The target was a glyoxalase/fosfomycin resistance/dioxygenase domain-containing protein, or possibly one domain of it. The site was a patch of strands and neighbouring loops, rich in methionine and aromatic side chains.

Target sequence: MQHLSNWIEIPVKDLPRAKKFYAQLFKAEFFDMKMGPLQYALFPTKDQYNSGALVQGDGYEPAQNGLLVYLNGGDDLNDILKQVKKSGGKVVMDKTFMGEEAGHVGIFIDTEGNRLGLQSMK

Starting nanobody (VHH): QVQLVESGGGMVQPGGSLRLSCAASGFTISTYNLSWVRRAPGKGPEWVSTILYDGGTKNYADSVKGRFTISRDNAKNTLYLQMNSLKPEDTALYYCAAFGASFRYMHWGQGTQVTVSS

Predicted starting complex, target first:
């Protein structure tokens, strides 16, 4: 195992709203599916849909507290933070330098009420 | 050597029926959720149906509900899709997919072509 995370699920209350928000942030074209009572929208990767999903259903409640996941901020996470503001989210930590090895981080609240981080080297 | 092999595709007239099979090898399907996915020419993947490992919980896309039936036979290590009342819009390459305990292990077959035309 080279990384701690194998799969990430982001709980949502309104899947169409969340899909629009995250598509604008990451330019993602989601793969939708149902899995029993749960609704999934899978994030694309280069070859597959194997990194994570937006999930709506019982047991999936957005929250600002608890676990904090730092998502891939691309070349410069500030481009994503600007889009957060335009897309109805809220920036709660502007781009902040954390050192040469850690790069930069930022934190936002999505349209569902989740708190998520971003990290990029530039 | 995980492998999924779809079969049963072909050419059929509108209103016809086909039964697709997906044979798994290199793993047992009994603990996997299984899905059918299709890709029409020039389009991205479209989810068709899911059957959970419990064998009783099934989901269908609205476009196929009432016409398609998903099933599994764990003893034969095989997933099925019964397709009735086929329409030209159902023309696509049909893949099966298996999801283990982690969705990271999404395995796909090579696909089987279904063509619905007069």
């Amino acid at each position: 195992m080279q990384h701690l995370s194998n799969w990430i699920e982001i709980p949502v209350k309104d899947l169409p709203r969340a899909k629009k928000f995250y598509a604008q942030l990451f330019k993602a074209e989601f793969f939708d599916m149902k899995m029993g009572p749960l609704q999934y929208a899978l994030f694309p990767t280069k070859d597959q849909y194997n990194s994570g999903a937006l999930v709506q259903g019982d047991g999936y409640e957005p929250a600002q507290n608890g676990l904090l996941v730092y998502l891939n901020g691309g070349d410069d996470l500030n481009d994503i933070l600007k889009q957060v503001k335009k897309s109805g989210g809220k920036v709660v930590m502007d781009k902040t330098f954390m050192g040469e090895e850690a790069g930069h981080v930022g934190i936002f609240i999505d349209t569902e009420g989740n708190r998520l981080g971003l990290q990029s080297m530039k | 050597q995980v492998q999924l092999v779809e079969s049963g595709g072909g050419m059929v007239q509108p209103g016809g029926s086909l039964r697709l099979s997906c044979a798994a090898s290199g793993f047992t399907i009994s603990t996997y959720n299984l899905s059918w996915v299709r890709r029409a020419p020039g389009k991205g993947p479209e989810w068709v149906s899911t059957i959970l490992y419990d064998g009783g919980t099934k989901n269908y896309a609205d476009s196929v509900k009432g016409r398609f039936t998903i099933s599994r036979d764990n003893a034969k290590n095989t997933l099925y899709l019964q397709m009735n009342s086929l329409k030209p819009e159902d023309t696509a390459l049909y893949y099966c997919a298996a999801f283990g305990a982690s969705f990271r292990y999404m395995h796909w077959g090579q696909g089987t072509q279904v063509t619905v035309s007069s």

Residues are numbered sequentially along each chain, not by an antibody scheme. At the start, the binder's framework residues V37, P45 and W47 gathered around target F31. In CDR2, T50 and N59 hydrogen-bonded to the target backbone at K34 and G36. Binder N33, L52 and F99 lay against target M35, and F103 in CDR3 rested on target W7.

All structures and outcomes here were computed predictions, not laboratory measurements. Each variant was made from, and compared with, the parent sequence, meaning the best design up to that point.

The N59Q/R104D variant's predicted affinity sank far below that of the parent sequence. Binder N59 had hydrogen-bonded to the backbone of target G36, while R104 only grazed target N6 and N50. The variant could not be placed reliably. A longer side chain at 59 may have spoiled the bond, but the charge reversal at 104 could also have been responsible.

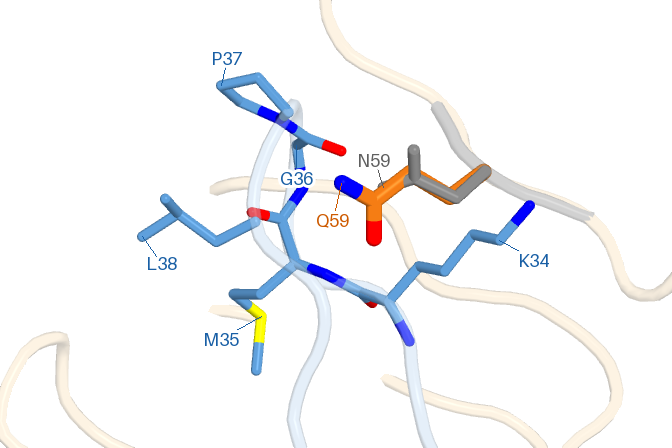
N59Q is laid onto the parent's pose near target K34, M35 and G36, with the old side chain gray, the new one orange and target residues blue. In every panel, a dashed line is a polar contact in that particular model; a bond that most other predictions lack is treated as absent in the text.

N33M/L52N/F99V/R104Q was predicted to leave the nanobody much less able to bind. Three of these mutations altered binder residues that had lain against target M35, and no dependable pose emerged. Reshaping so much of that methionine's surroundings at once may have been the cost.

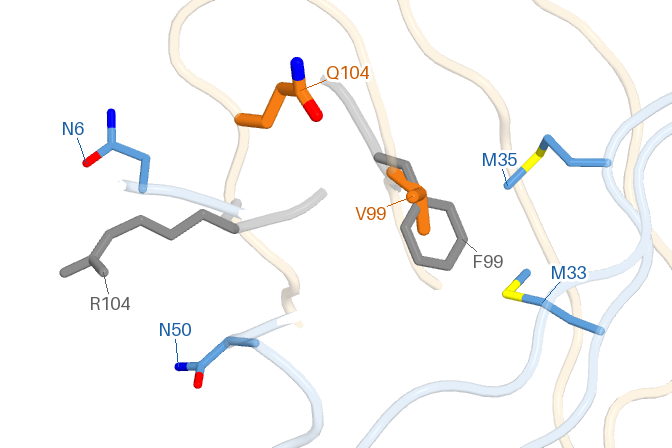
R104Q and F99V are laid onto the parent's pose beside target N6, M33, M35 and N50.

Against the target, L52V/F103Y performed far worse than the parent sequence in the modelling. It shortened a binder side chain resting on target M35 and added a hydroxyl to the ring on target W7. With its placement uncertain, neither change could be singled out.

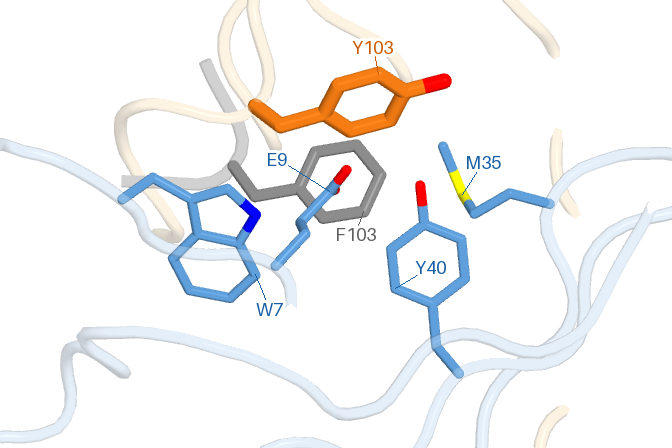
F103Y is shown with target W7, E9, M35 and Y40.

The expected affinity of N59D/F103Y fell below the parent's. Aspartate put a charge where the binder had bonded to the backbone of target G36, and tyrosine again replaced the phenylalanine on target W7. No trustworthy pose resulted. Two losses cast suspicion on F103Y, though it was never tested alone.

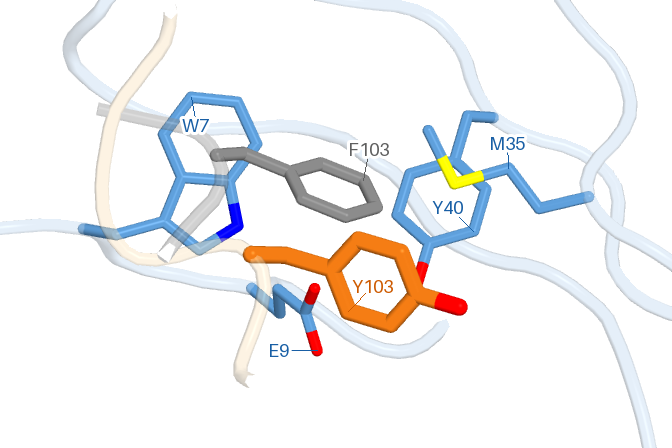
Target W7, E9, M35 and Y40 are drawn around F103Y.

N33P/T57Y/F103L/R104K was predicted to leave the binder about as able to bind as before, and the parent was kept. Binder P33 still met target M35, and Y57 settled against target G36 and P37, where threonine had hardly reached. L103 lost the contact with target W7, and K104 only brushed target N50. A gain in CDR2 may have offset a loss in CDR3.

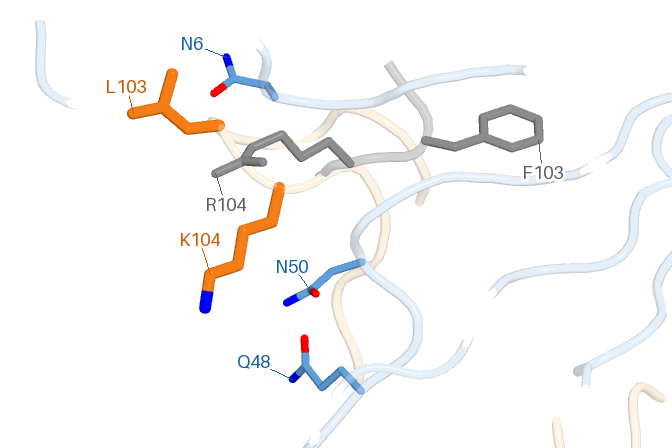
F103L and R104K appear near target N6, Q48 and N50, with the old binder laid onto the new pose.

In the predictions, S35N/F103H/R104W/M106E performed far worse than the parent sequence. Binder F103 and M106 had made nonpolar contacts with target W7 and L42, and both became more polar. Burying a glutamate beside leucine would be costly, but there was no reliable pose against which to check that explanation.

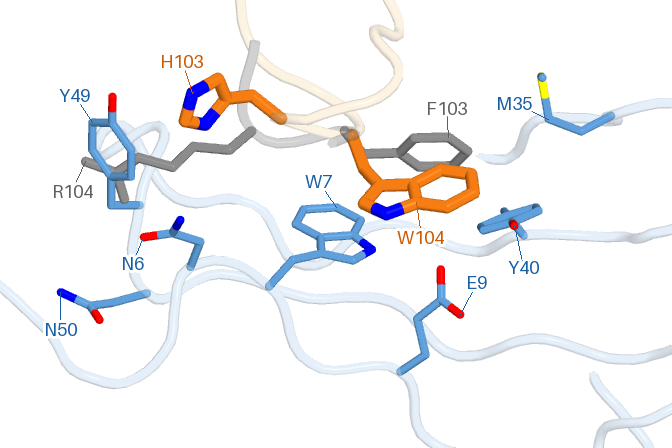
F103H and R104W are shown with target residues including N6, W7, Y40 and N50.

The computed affinity of T50V/S102T/F103G/R104Y dropped below the parent's. Valine lacked the hydroxyl through which binder T50 had bonded to the backbone of target K34, and glycine left no side chain to cover target W7. Either loss could have mattered, and the variant's position on the target remained unresolved.

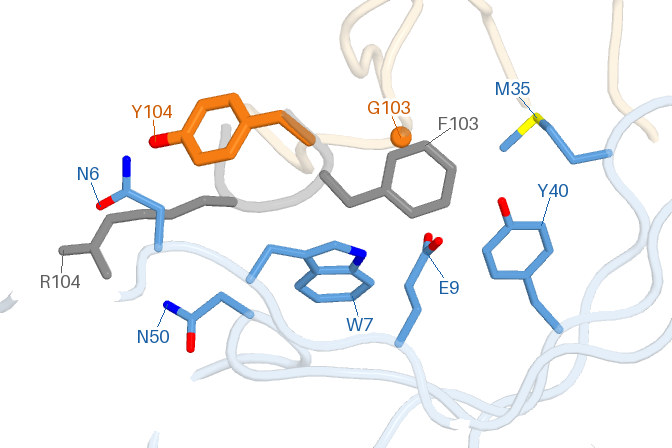
R104Y and F103G are laid onto the parent's pose near target N6, W7, Y40 and N50.

T31S/S102T/F103P/R104K was predicted to leave the nanobody better able to bind, and it became the parent sequence. Where phenylalanine had rested on target W7 alone, binder P103 nestled among target W7, M33, M35, Y40 and L42, with a backbone hydrogen bond to N50. Binder T102 and K104 also reached W7, and K104 bonded to target N6 and N50. Elsewhere, binder Y105 gained a bond to target Q48, and N59 gained contact with target M35 as N33 drew back from it. Binder position 31 stayed off the interface. The compact, rigid proline plausibly seated CDR3 deeper in the hydrophobic patch, although this variant alone could not apportion the credit.

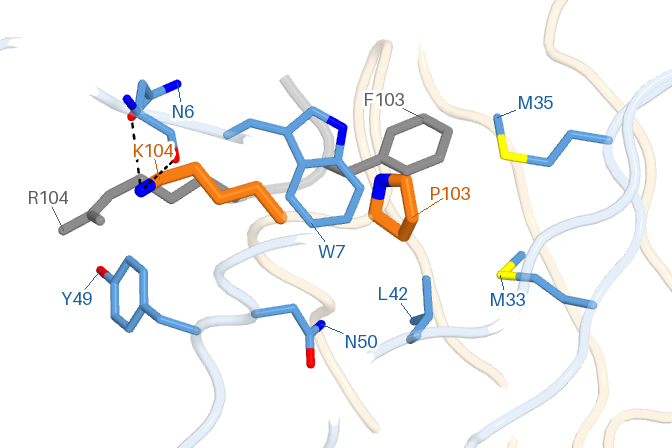
F103P and R104K are shown among target N6, W7, M33, M35, L42, Y49 and N50.

T50Y/P103L/K104H/Y105L performed far worse than the new parent in the modelling. It replaced three CDR3 residues engaged with the target and put a large ring where binder T50 had bonded to the backbone of target K34. No clear pose was found, so crowding at 50 and disruption of CDR3 both remained possible causes.

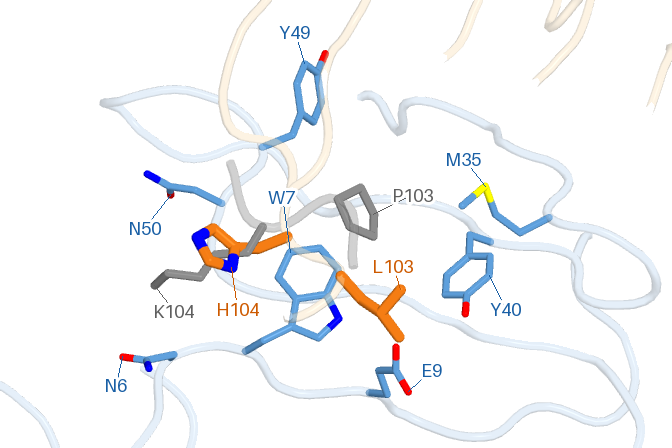
P103L and K104H are drawn with target residues including N6, W7, M35 and N50.

The predicted affinity of N59D/A101F/Y105L/M106N sank below the parent's. Binder D59 kept the bond to target G36, and F101 hardly reached target M35. L105 exchanged the bond to target Q48 for contacts with F31 and L42 and a backbone bond to Y49, while N106 bonded to target N50. However, binder T50 lost its bond to target K34, and P103 lost its hold on target L42 and N50. The new contacts apparently did not repay those given up.

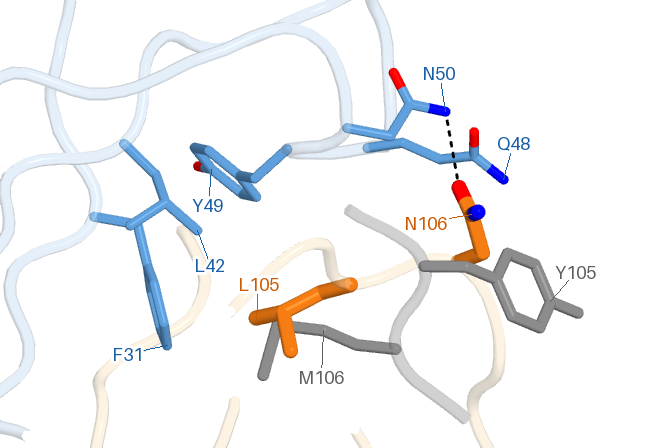
Y105L and M106N are shown with target F31, L42, Q48, Y49 and N50.

T50W/T102E was expected to leave the binder much less able to bind. One small threonine had bonded to the backbone of target K34, and the other had lain against target W7. A bulky indole at the first site or a charge at the second could have disturbed the fit, but no firm pose distinguished them.

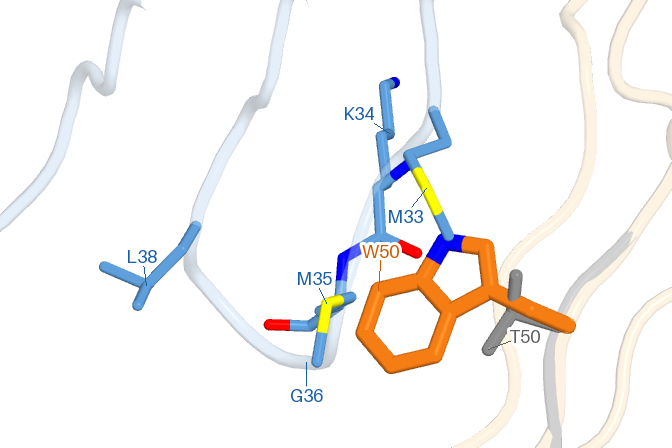
T50W is laid onto the parent's pose beside target M33, K34, M35, G36 and L38.

P103F, which restored the starting residue, performed worse than the parent sequence in the predictions. The ring still touched target W7, M33, M35 and Y40, but the contact with L42 and the bond to N50 disappeared. Binder K104 also lost its contact with target W7 and its backbone bond to N50, and binder N59 left target M35. This single mutation showed that proline itself mattered, perhaps by shaping the loop as well as filling the patch.

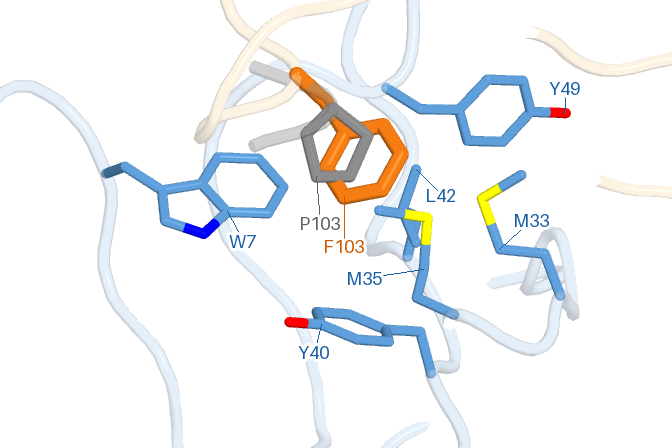
P103F is shown among target W7, M33, M35, Y40, L42 and Y49.

The N33L variant's computed affinity fell far below the parent's. Leucine pressed against target M35, which asparagine had only skimmed in this parent. Meanwhile, binder N59 lost contact with M35, and P103 and K104 lost hydrogen bonds to target N50 and N6, respectively. A sensible hydrophobic pairing may have shifted the rest of the interface, though the contacts did not fully explain so large a drop.

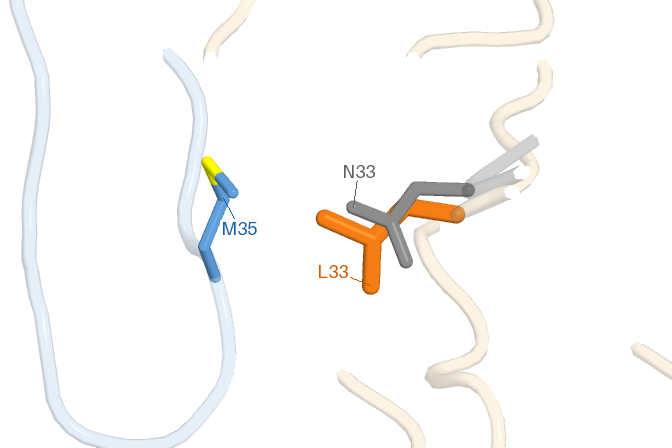
N33L is shown beside target M35.

F99T was predicted to leave the nanobody better able to bind, and it was carried forward. Phenylalanine had lain on target M33 and M35, whereas threonine scarcely reached M35. Other binder residues gained contacts: P45 with target Y49, T50 with M35 and L52 with G36. The backbone bonds from binder P103 and K104 to target N50 were lost, as was the bond from Y105 to target Q48, so these were evidently dispensable here. Removing the ring may have let CDR2 and the framework settle closer.

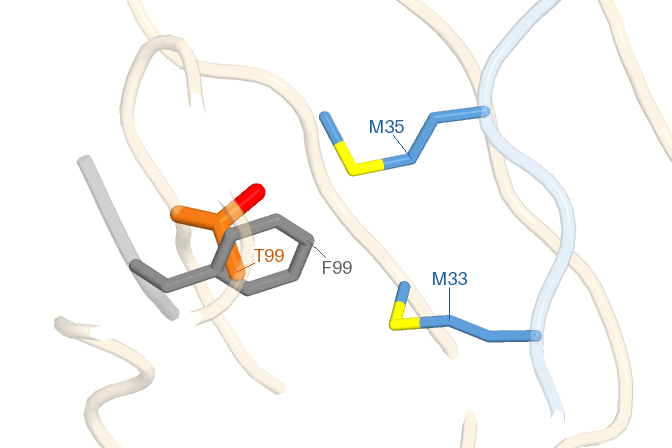
F99T is shown with target M33 and M35.

Against the target, T50E/K104I was modelled as performing far worse than the updated parent. Binder T50 had bonded to the target backbone at K34, and K104 to the backbone at N6 and N50. Isoleucine's side chain could form no such bonds, and glutamate would have brought a charge close to target M35. Without a reliable pose, both explanations stayed tentative.

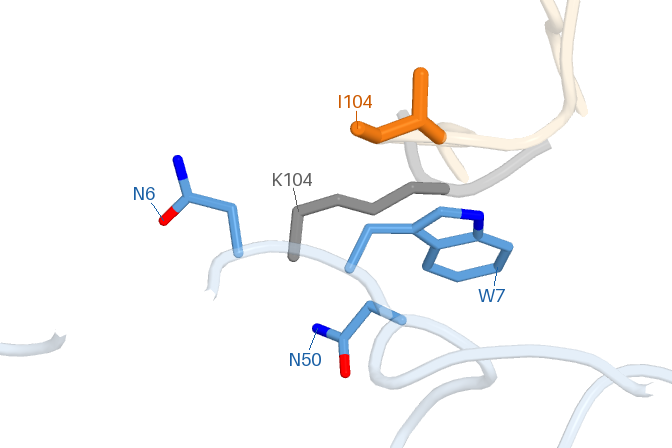
K104I is drawn with target N6, W7 and N50.

The expected affinity of T102V/P103W dropped far below the parent's. Binder T102 had rested on target W7, beside P103 in the hydrophobic patch, and the variant had no convincing placement. Trouble from a large ring at 103 would agree with P103F, although valine may have contributed.

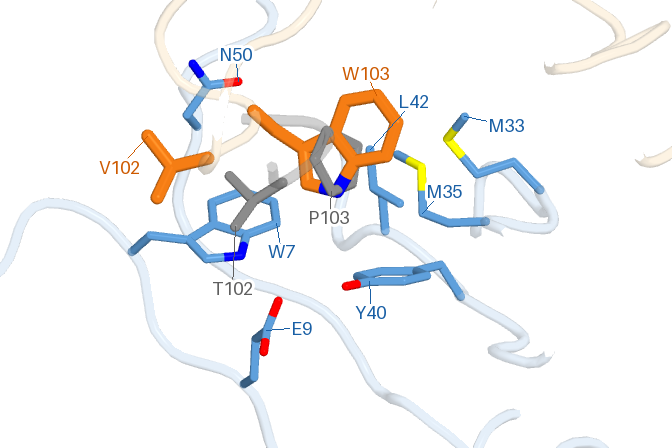
P103W and T102V are shown with target residues including W7, M33, M35, Y40 and L42.

Y53R/T102P/P103F/K104Q was predicted to leave the binder much less able to bind. Binder position 53 made no lasting contact before or after. P102 lost target W7, F103 retained only W7 from proline's broad patch, and Q104 touched W7 without lysine's bonds to target N6 and N50. The loss most likely arose in CDR3.

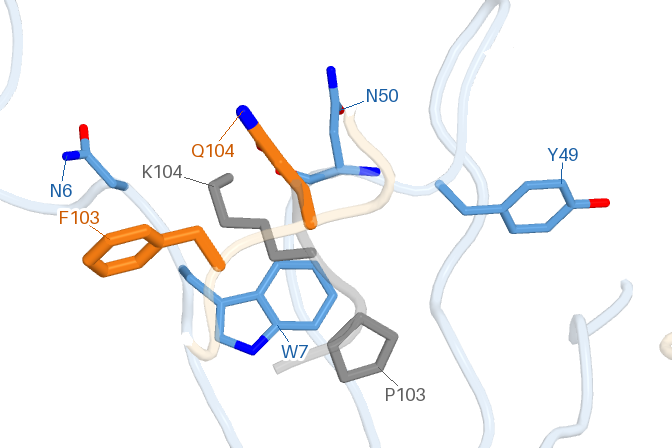
P103F and K104Q appear near target N6, W7, Y49 and N50, with the old binder laid onto the new pose.

S35V/Y105F performed better than the parent sequence in the predictions, and both mutations were kept. Binder V35 only grazed target M33, as serine had, and position 105 moved from a faint contact with target N6 to one with N50. Each mutation removed a hydroxyl, which may have eased burial or helped the binder's own packing, but their direct contacts did not explain the gain.

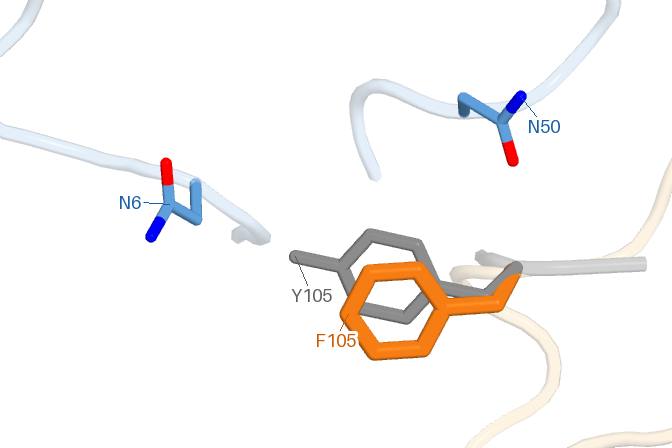
Y105F is shown with target N6 and N50.

That variant was the best overall, carrying T31S/S35V/F99T/S102T/F103P/R104K/Y105F. It was predicted to bind far better than the starting nanobody, with moderate confidence in the modelled interface.

Final sequence: QVQLVESGGGMVQPGGSLRLSCAASGFTISSYNLVWVRRAPGKGPEWVSTILYDGGTKNYADSVKGRFTISRDNAKNTLYLQMNSLKPEDTALYYCAATGATPKFMHWGQGTQVTVSS

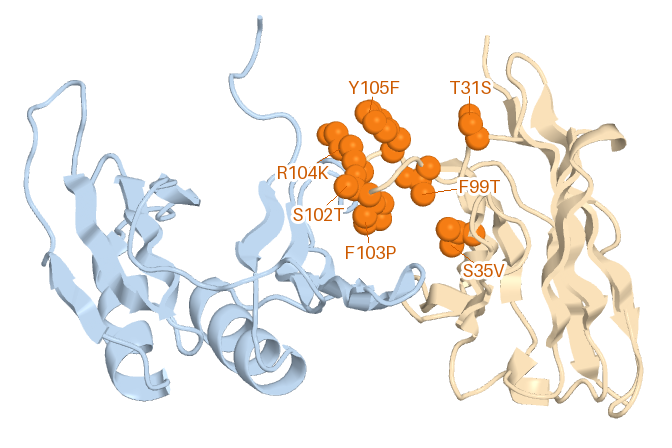
The final complex is shown with the target pale blue, the binder pale orange and the side chains that differ from the start as orange spheres.

The predictions favored a binder that covered the target's hydrophobic patch with a compact CDR3 and made hydrogen bonds to the backbone around it. The clearest preferences, each supported by a single mutation, were for proline over phenylalanine at binder position 103, facing target W7, M33, M35, Y40 and L42, and for threonine over phenylalanine at 99. Binder T102 lay on target W7, and K104 bonded to the target backbone at N6 and N50, though these residues, like V35 and F105, were favored only in combination.

The rest of the modelled interface relied on residues present from the start. Nonpolar V37, P45, W47, M106 and W108 on the binder enclosed target F31. Small, polar T50 and N59 bonded to the target backbone at K34 and G36, while binder N33 and L52 flanked target M35.

The predictions disfavored leucine at binder position 33 and a return to aromatic rings at 103. Variants with bulky or charged residues at 50, or polar ones at 106, also lost ground, always alongside other mutations. Overall, they favored side chains that let the whole interface settle, even at the price of a local contact.